Client: Our target is an ImmA/IrrE family metallo-endopeptidase from Bacteroidota, and the binder is a small helical protein. The site is awkward: a greasy groove between helices, lined with aromatic and aliphatic side chains but edged by lysines and by loops with exposed backbone. How much polarity can a binder afford to bury there? These are the sequences.

Target: MFLQPSDFFQQLQQLCLKAGVIVVYSPSLPSVPIHGATRWNNNIPLIQLTGRYKQNDIFWFTFFHEAGHILEHSKKYISLENISYKGEDERFEKEADNIAIEYTFSTKNEAKFLALDSFEDDVIESFAQKNKIHPAIIVGRLQYKRLISFKEKRHFFVPINLGE
Starting design: SKKYEKEIKEYEEMYEYLKEEAKEDDKEIKKFFKKFEKSFKKIKKEVKDPKEKSEKLDKAIRKERGLQYKYAYQKLSN

Co-folded model of the target and the binder:
Amino acid sequence: MFLQPSDFFQQLQQLCLKAGVIVVYSPSLPSVPIHGATRWNNNIPLIQLTGRYKQNDIFWFTFFHEAGHILEHSKKYISLENISYKGEDERFEKEADNIAIEYTFSTKNEAKFLALDSFEDDVIESFAQKNKIHPAIIVGRLQYKRLISFKEKRHFFVPINLGE
Amino acid sequence: SKKYEKEIKEYEEMYEYLKEEAKEDDKEIKKFFKKFEKSFKKIKKEVKDPKEKSEKLDKAIRKERGLQYKYAYQKLSN
């Protein structure tokens, strides 16, 4: 029996805590699936990850979306899951999405990748290593933009287990 | 202005926390902190308006966090 089944997540929590940010995993109820939330406990920001992340690109996108609220939005903004956003809140959510895009697979890097005019595994892997991007994130972006089908390249995806 | 003075005090507490965490960290984290420390101290000393000071201190803290998030992502992605 391993005492530390997910060393990856513990390392992420420790690195974020060094930046004064608490990261917790608190899975939501099965009937109310949500991705994550950002809030302030007093004046200390907290990222709550609540989803199942069958694909590691979804995990990183969710993490940086929530981190984006801490990076771009003041303590006066509280991101509430399951609420339809309008006006100023919709702009803040879009800004958080843009941060997640830029921290994972930037639009500049996406343009560079597409200019290679190839989706072969070795091209994806080489570009990912050179630019320090998870190859799953490249594949996820290609699927999102419908440049490949959602069934293609799935061997790049690794589930992330945050400890149930 | 009492709102902003409370915020400034909170940012000063966060600064002290980040300072302590950087002491025992690797060279990149220490490098990020040294640049951040210089900016934070300059704002605290030279900006007089409480609202402007609070906003600039907050921005400096957010920039430091962003550098550390990117470093963490790159370190854990490989």

Consultant: That is the tension to watch: greasy side chains suit the groove, while polar ones must earn their place by finding partners. Each effect I report rests on an interface score from a structure prediction model, so structures and outcomes alike are computed, not measured. The starting design is the first template, and a substitution enters the template only if it improves the prediction.

Client: Start with Y73 on the binder's third helix. What does Y73I do?

Consultant: It is predicted to destabilize the complex. In the template, Y73 lies against the target's W60, F64 and I137. The model cannot place the variant reliably, so its new contacts are unknown. A likely reason is the lost aromatic ring, which suits a neighborhood containing W60 and F64. The template keeps Y73.

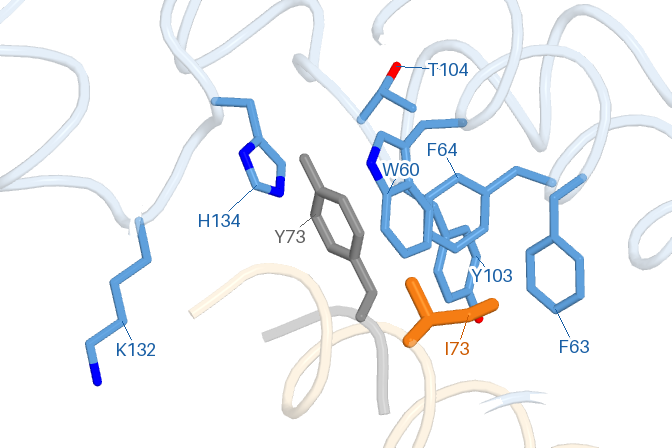
Y73I, with the old side chain in gray, the new one in orange and target residues including W60, F64 and T104 in blue. In every panel, a dashed line is a polar contact in that particular model; the text goes by what most predictions agree on, which may be fewer bonds.

Client: One helical turn further along is S77, which touches the target's H134. How does S77Y fare?

Consultant: S77Y is predicted to be harmful. Serine is small and makes only a modest contact with H134. Tyrosine is far bulkier, and perhaps there is no room for it, but the variant has no dependable pose to confirm that. S77 stays.

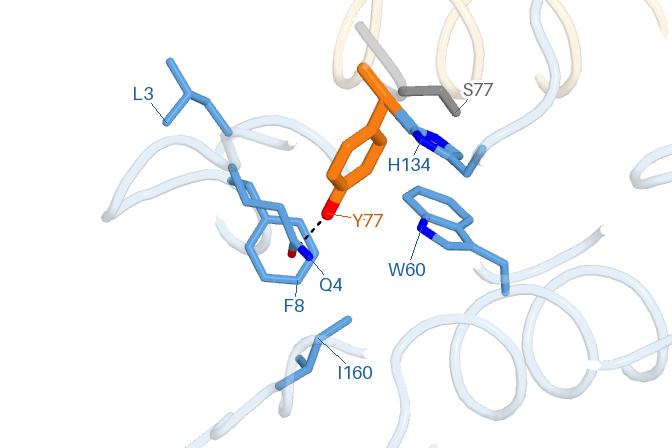
S77Y beside the target's W60 and H134.

Client: And going smaller at the same position, with S77A?

Consultant: Predicted affinity is essentially unchanged. The contact moves from the target's H134 to W60, and alanine gives up serine's hydroxyl. Since that hydroxyl has no hydrogen bond to the target in the template, its loss plausibly costs little. With no gain to carry forward, serine remains.

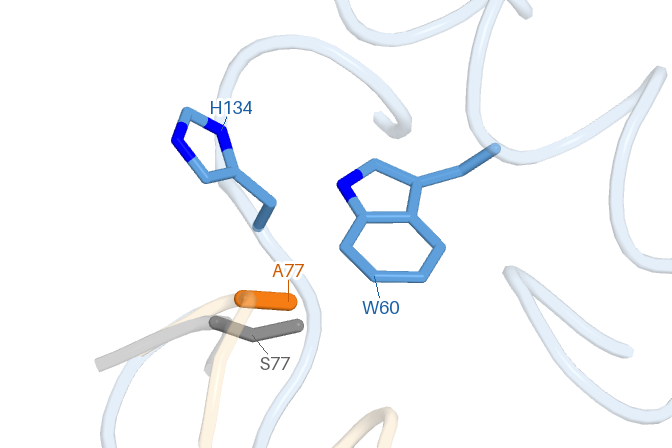
S77A, drawn with the target's W60 and H134.

Client: Now the first helix. L18 packs against the target's A19. What happens with L18I?

Consultant: Predicted affinity decreases. Leucine and isoleucine are equally greasy and equal in size, so the difference must lie in shape or in something less direct. The variant's pose is too uncertain to say which, and the contacts leave the result unexplained. L18 is retained.

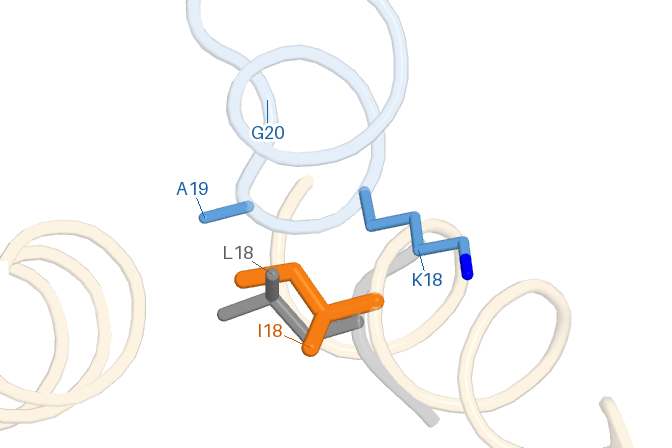
L18I near the target's K18, A19 and G20.

Client: Back to position 73, this time with a different aliphatic side chain: Y73L.

Consultant: This one, too, is predicted to destabilize the complex. Leucine is greasy but flat-ringed it is not, so the aromatic partner for the target's W60 and F64 is again missing, which probably matters. As no trustworthy pose emerges, that remains an inference. Y73 holds its place.

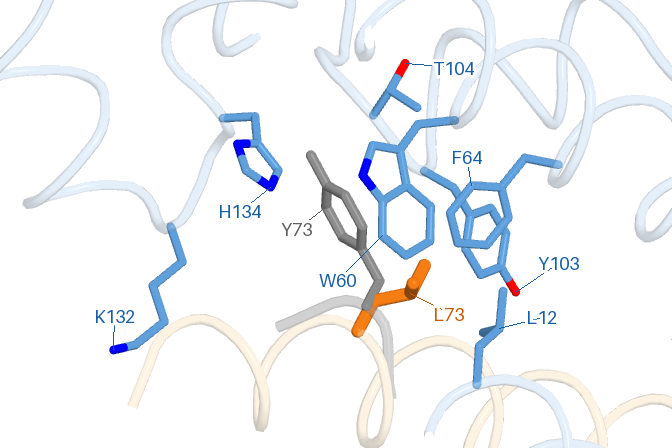
Y73L laid onto the earlier design's pose, with the target's W60, F64 and T104 among the residues drawn.

Client: Q68, also on the third helix, uses its side chain to hydrogen-bond the backbone of the target's A19, and packs on that residue as well. What does Q68V do?

Consultant: It is predicted to be very helpful, a large gain. V68 gives up the hydrogen bond but still packs on A19. Valine's greasy side chain probably suits the alanine better than a polar amide does. Other contacts move too: D25 loses its salt bridge with the target's K18, I29 on the second helix now packs on K18, Y71 reaches L15, and S77 reaches W60. The contacts cannot show how much each shift contributes. V68 joins the template.

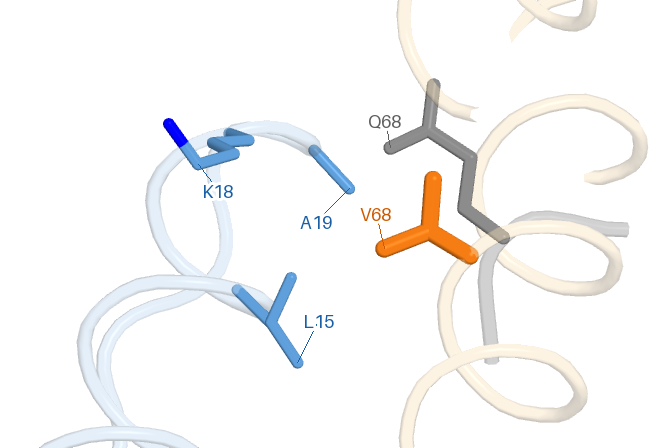
Q68V against the target's L15, K18 and A19.

Client: With V68 in place, what about a charged residue at position 18, L18R?

Consultant: L18R is predicted to be harmful. The arginine side chain hydrogen-bonds the backbone of the target's K18 and packs on that lysine, but leucine's contact with A19 disappears. Setting one positive charge beside another is a plausible cost. Around it, D25 regains its salt bridge with K18 and I29 moves to L15, while M14 and Y17 lose their contacts with the target's G20 and Y17 its hydrogen bond to the backbone of L17. The template keeps L18.

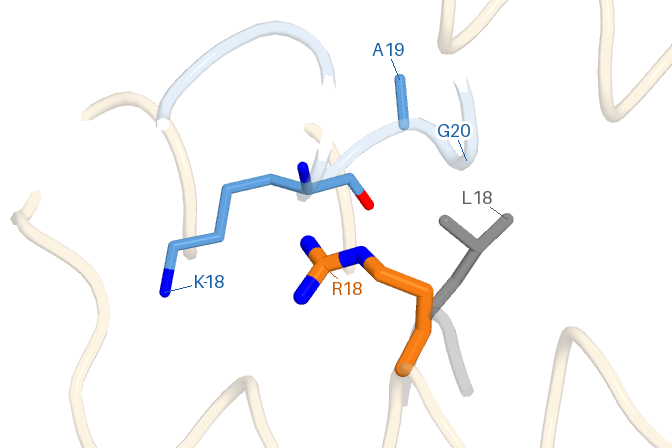
L18R next to the target's K18, A19 and G20.

Client: R62, near the start of the third helix, packs on the target's L71 and hydrogen-bonds its backbone through the side chain. Consider R62V.

Consultant: Predicted affinity falls. V62 still packs on L71, but valine has no polar group with which to replace the hydrogen bond. That missing bond is the likeliest reason. R62 stays in the template.

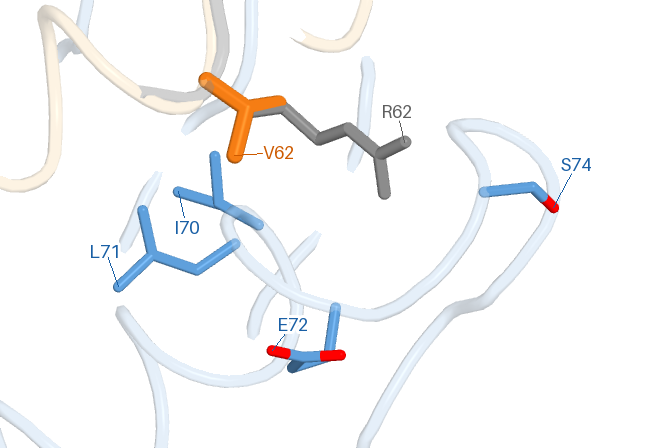
R62V, with the target's I70, L71, E72 and S74.

Client: K3 sits near the beginning of the first helix, with no steady contact to the target. Does K3W change anything?

Consultant: Hardly: the substitution is predicted to be harmless, and no better than neutral. W3 finds no steady target contact either, so a large aromatic side chain has nothing to work on here. The template is unchanged.

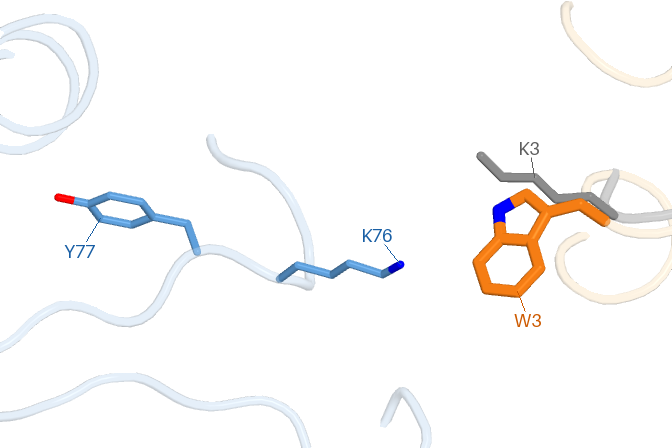
K3W, shown with the target's K76 and Y77.

Client: Y71 now packs on the target's L15. What is the effect of Y71I?

Consultant: It is predicted to destabilize the complex strongly. I71 makes no lasting contact with the target, and I29 also lets go of K18. Isoleucine is smaller than tyrosine and may simply fail to cover L15. Tyrosine therefore stays at 71.

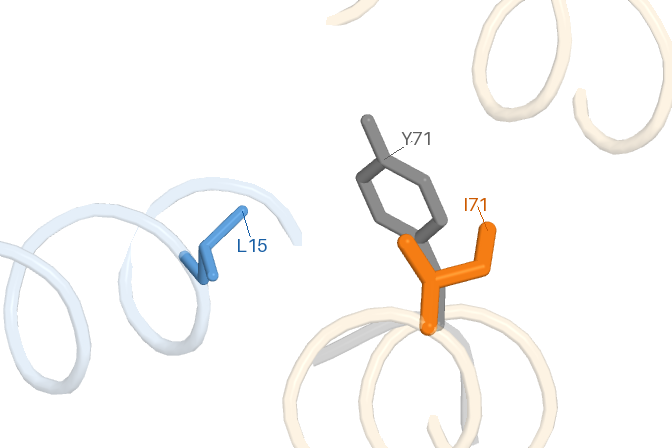
Y71I beside the target's L15.

Client: Return to position 62, with an aromatic residue: R62Y.

Consultant: A large drop in predicted affinity follows. Y62 packs on the target's L71, yet the hydrogen bond to that residue's backbone is gone, as it is with valine. The modelled binder also shifts on the target, so the damage can't be pinned on this one contact. R62 is kept.

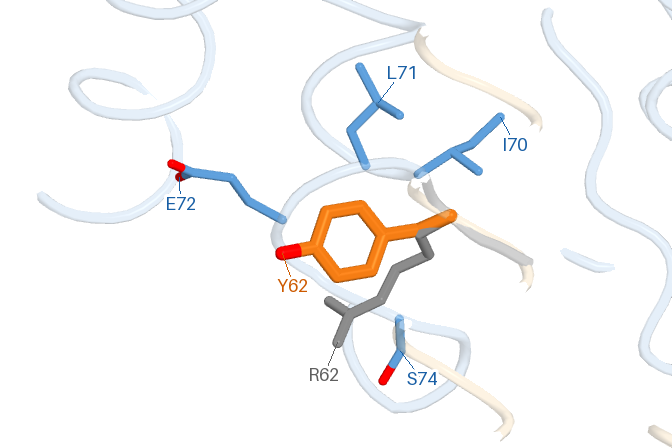
R62Y near the target's I70, L71, E72 and S74.

Client: L76, on the third helix, packs on the target's F8, Q11, L12 and W60. How does L76N do?

Consultant: Much worse: the complex is predicted to be strongly destabilized. Asparagine is polar where the surroundings are mostly greasy, and burying it there without a good partner is probably expensive. The model offers no firm pose, so what N76 touches stays open. L76 remains.

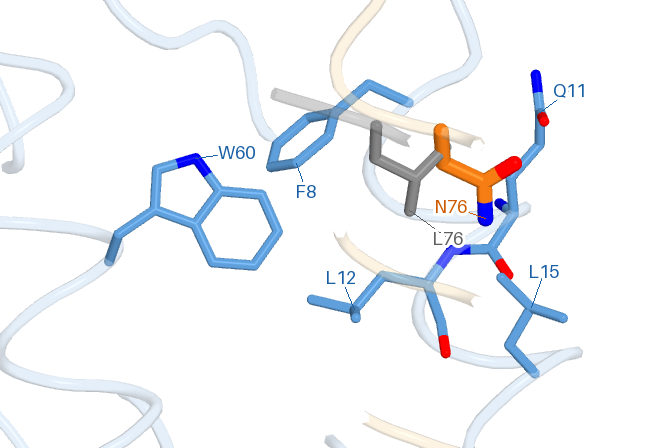
L76N laid onto the earlier design's pose, among the target's F8, Q11, L12, L15 and W60.

Client: A72 packs on the target's L15. What about trimming it to glycine, A72G?

Consultant: That is predicted to be very harmful. Glycine removes the methyl group that meets L15, and it also tends to loosen helices. Either effect could contribute, and without a reliable pose they can't be separated. The template retains alanine.

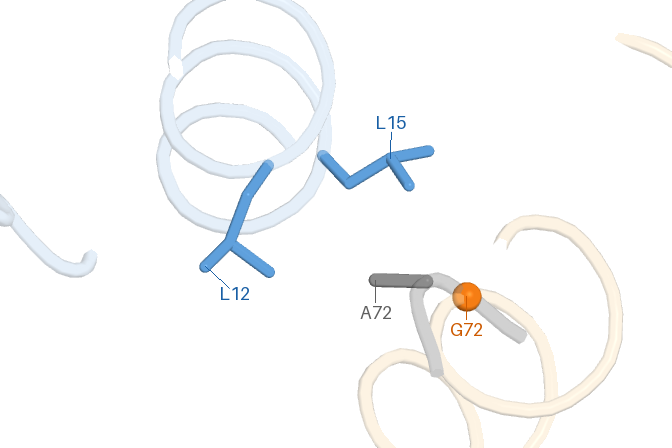
A72G by the target's L12 and L15.

Client: Y69 packs on the target's C16, V21, F63, F64, A67 and L71. What does Y69F do?

Consultant: Predicted affinity increases. F69 keeps every one of those contacts, and only the hydroxyl is gone. That hydroxyl has no hydrogen bond to the target in the template, so removing it from greasy surroundings probably saves the cost of burying it. F69 is carried forward alongside V68.

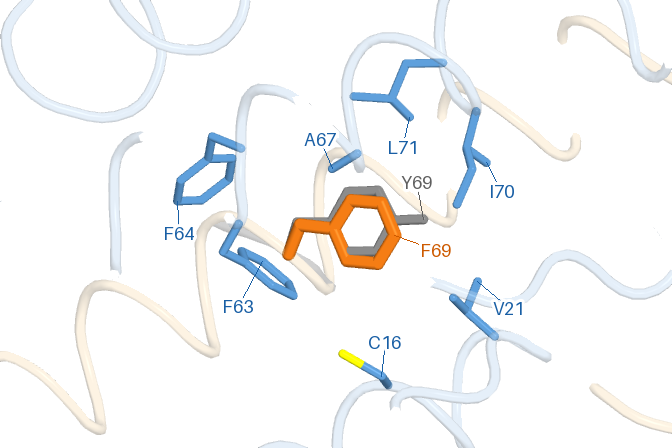
Y69F in its setting of target residues, including F63, F64, A67 and L71.

Client: With F69 in the template, is R62Y any different?

Consultant: It is still predicted to be harmful, though the fall is less severe than before. Again Y62 packs on the target's L71 without the arginine's hydrogen bond to the backbone, and that loss remains the likely reason. R62 stays.

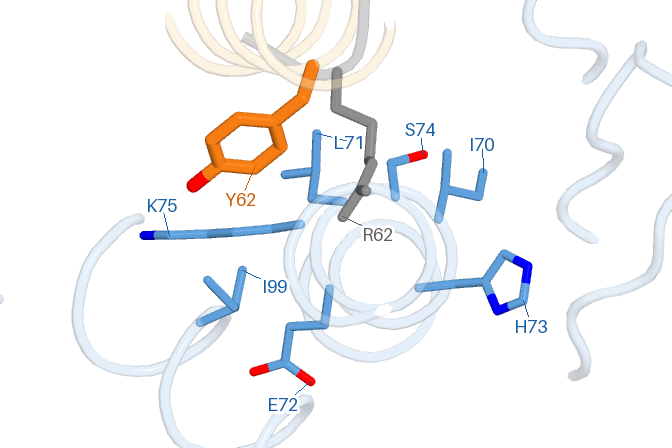
R62Y on the template with F69, with the target's L71, S74 and K75 among the residues drawn.

Client: On the first helix, E10 hydrogen-bonds the target's N43. What does E10M do?

Consultant: Nothing appreciable; predicted affinity holds steady. M10 packs on N43 in place of the hydrogen bond. Perhaps the packing makes up for the lost polar contact, or perhaps neither counts for much. Glutamate is kept.

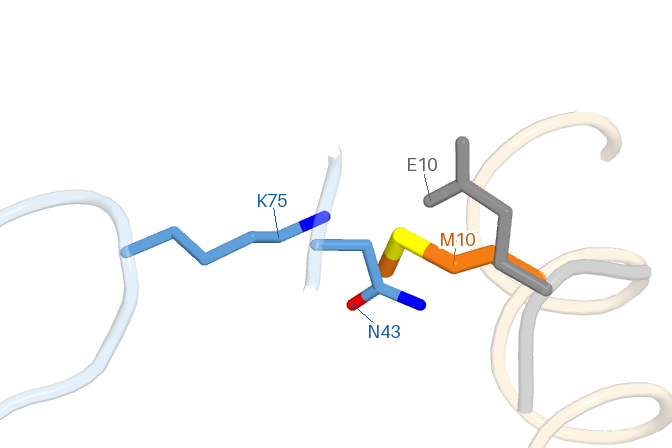
E10M facing the target's N43 and K75.

Client: And a polar but uncharged choice there, E10N?

Consultant: Also predicted to be harmless, with no real change. N10 packs on the target's N43 but does not recover the hydrogen bond. Charged, greasy and neutral polar side chains all score alike, so this position seems undemanding. E10 stays in the template.

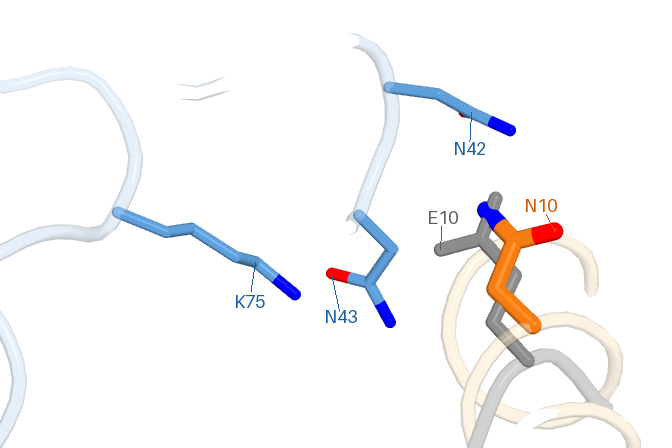
E10N facing the target's N42, N43 and K75.

Client: Y73 now packs on the target's W60, F64, T104 and I137, and its side chain hydrogen-bonds the backbone of T104. What becomes of that with Y73F?

Consultant: The substitution is predicted to stabilize the complex. F73 keeps all the packing and loses only the hydrogen bond. The inference is that burying the hydroxyl costs more than its bond repays, while the ring, absent from Y73I and Y73L, is worth keeping. F73 enters the template.

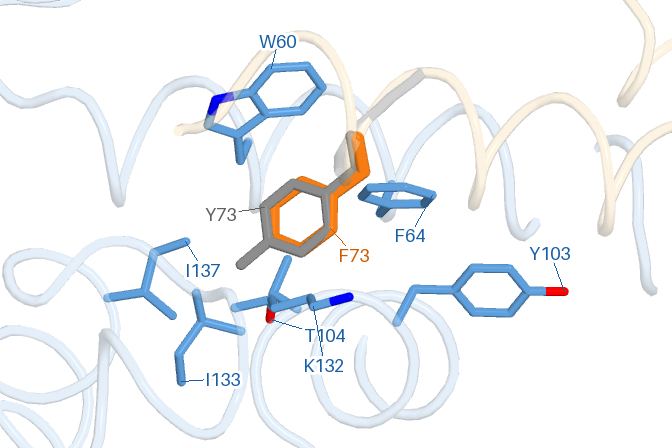
Y73F, with the target's W60, F64, T104 and I137 among the residues drawn.

Client: So which design is the overall best?

Consultant: The one carrying Q68V/Y69F/Y73F, with a predicted affinity far above that of the starting design. The model places its interface with confidence.

Final design: SKKYEKEIKEYEEMYEYLKEEAKEDDKEIKKFFKKFEKSFKKIKKEVKDPKEKSEKLDKAIRKERGLVFKYAFQKLSN

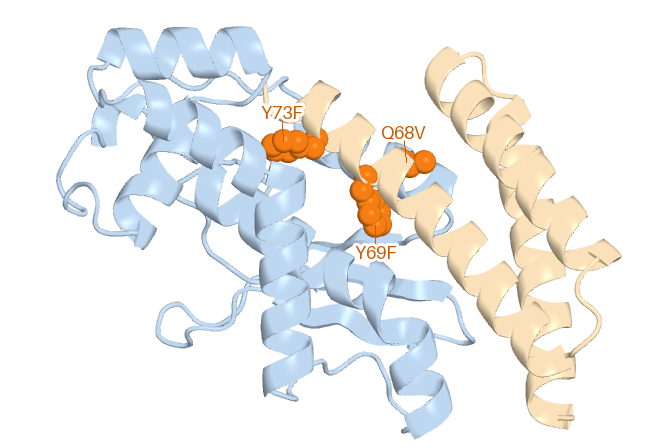
The whole final complex, with the target in pale blue, the binder in pale orange and the side chains that differ from the start as orange spheres.

Client: What does this target want from a binder, then?

Consultant: The predictions favor a third helix that presents a mostly greasy face to the groove. Positions 69 and 73 do best with phenylalanine: the ring packs among the target's aromatic and aliphatic residues, and the tyrosine hydroxyl is better left out, even at 73, where it has a hydrogen bond. Isoleucine and leucine are poor substitutes at 73. Position 76 wants a greasy side chain such as leucine, not asparagine. At 72 alanine beats glycine, and at 71 tyrosine beats isoleucine. Valine at 68 brings the largest single gain, though other contacts move with it.

Polarity pays where it reaches exposed backbone. R62 does this at the target's L71, and neither valine nor tyrosine replaces it. R65 makes a similar bond to A19, but no substitution tests it. On the first helix, position 18 favors leucine over both isoleucine and arginine, and only the arginine result has a ready explanation, its charge beside the target's K18.

Elsewhere there is more freedom. Position 77 accepts serine or alanine but not bulky tyrosine, position 10 tolerates varied side chains, and position 3 gains nothing from tryptophan. The things to avoid are buried polar groups that don't repay their cost, lost aromatic rings, and extra positive charge near K18. All of this is what the model favors; whether any of these designs binds is still unknown.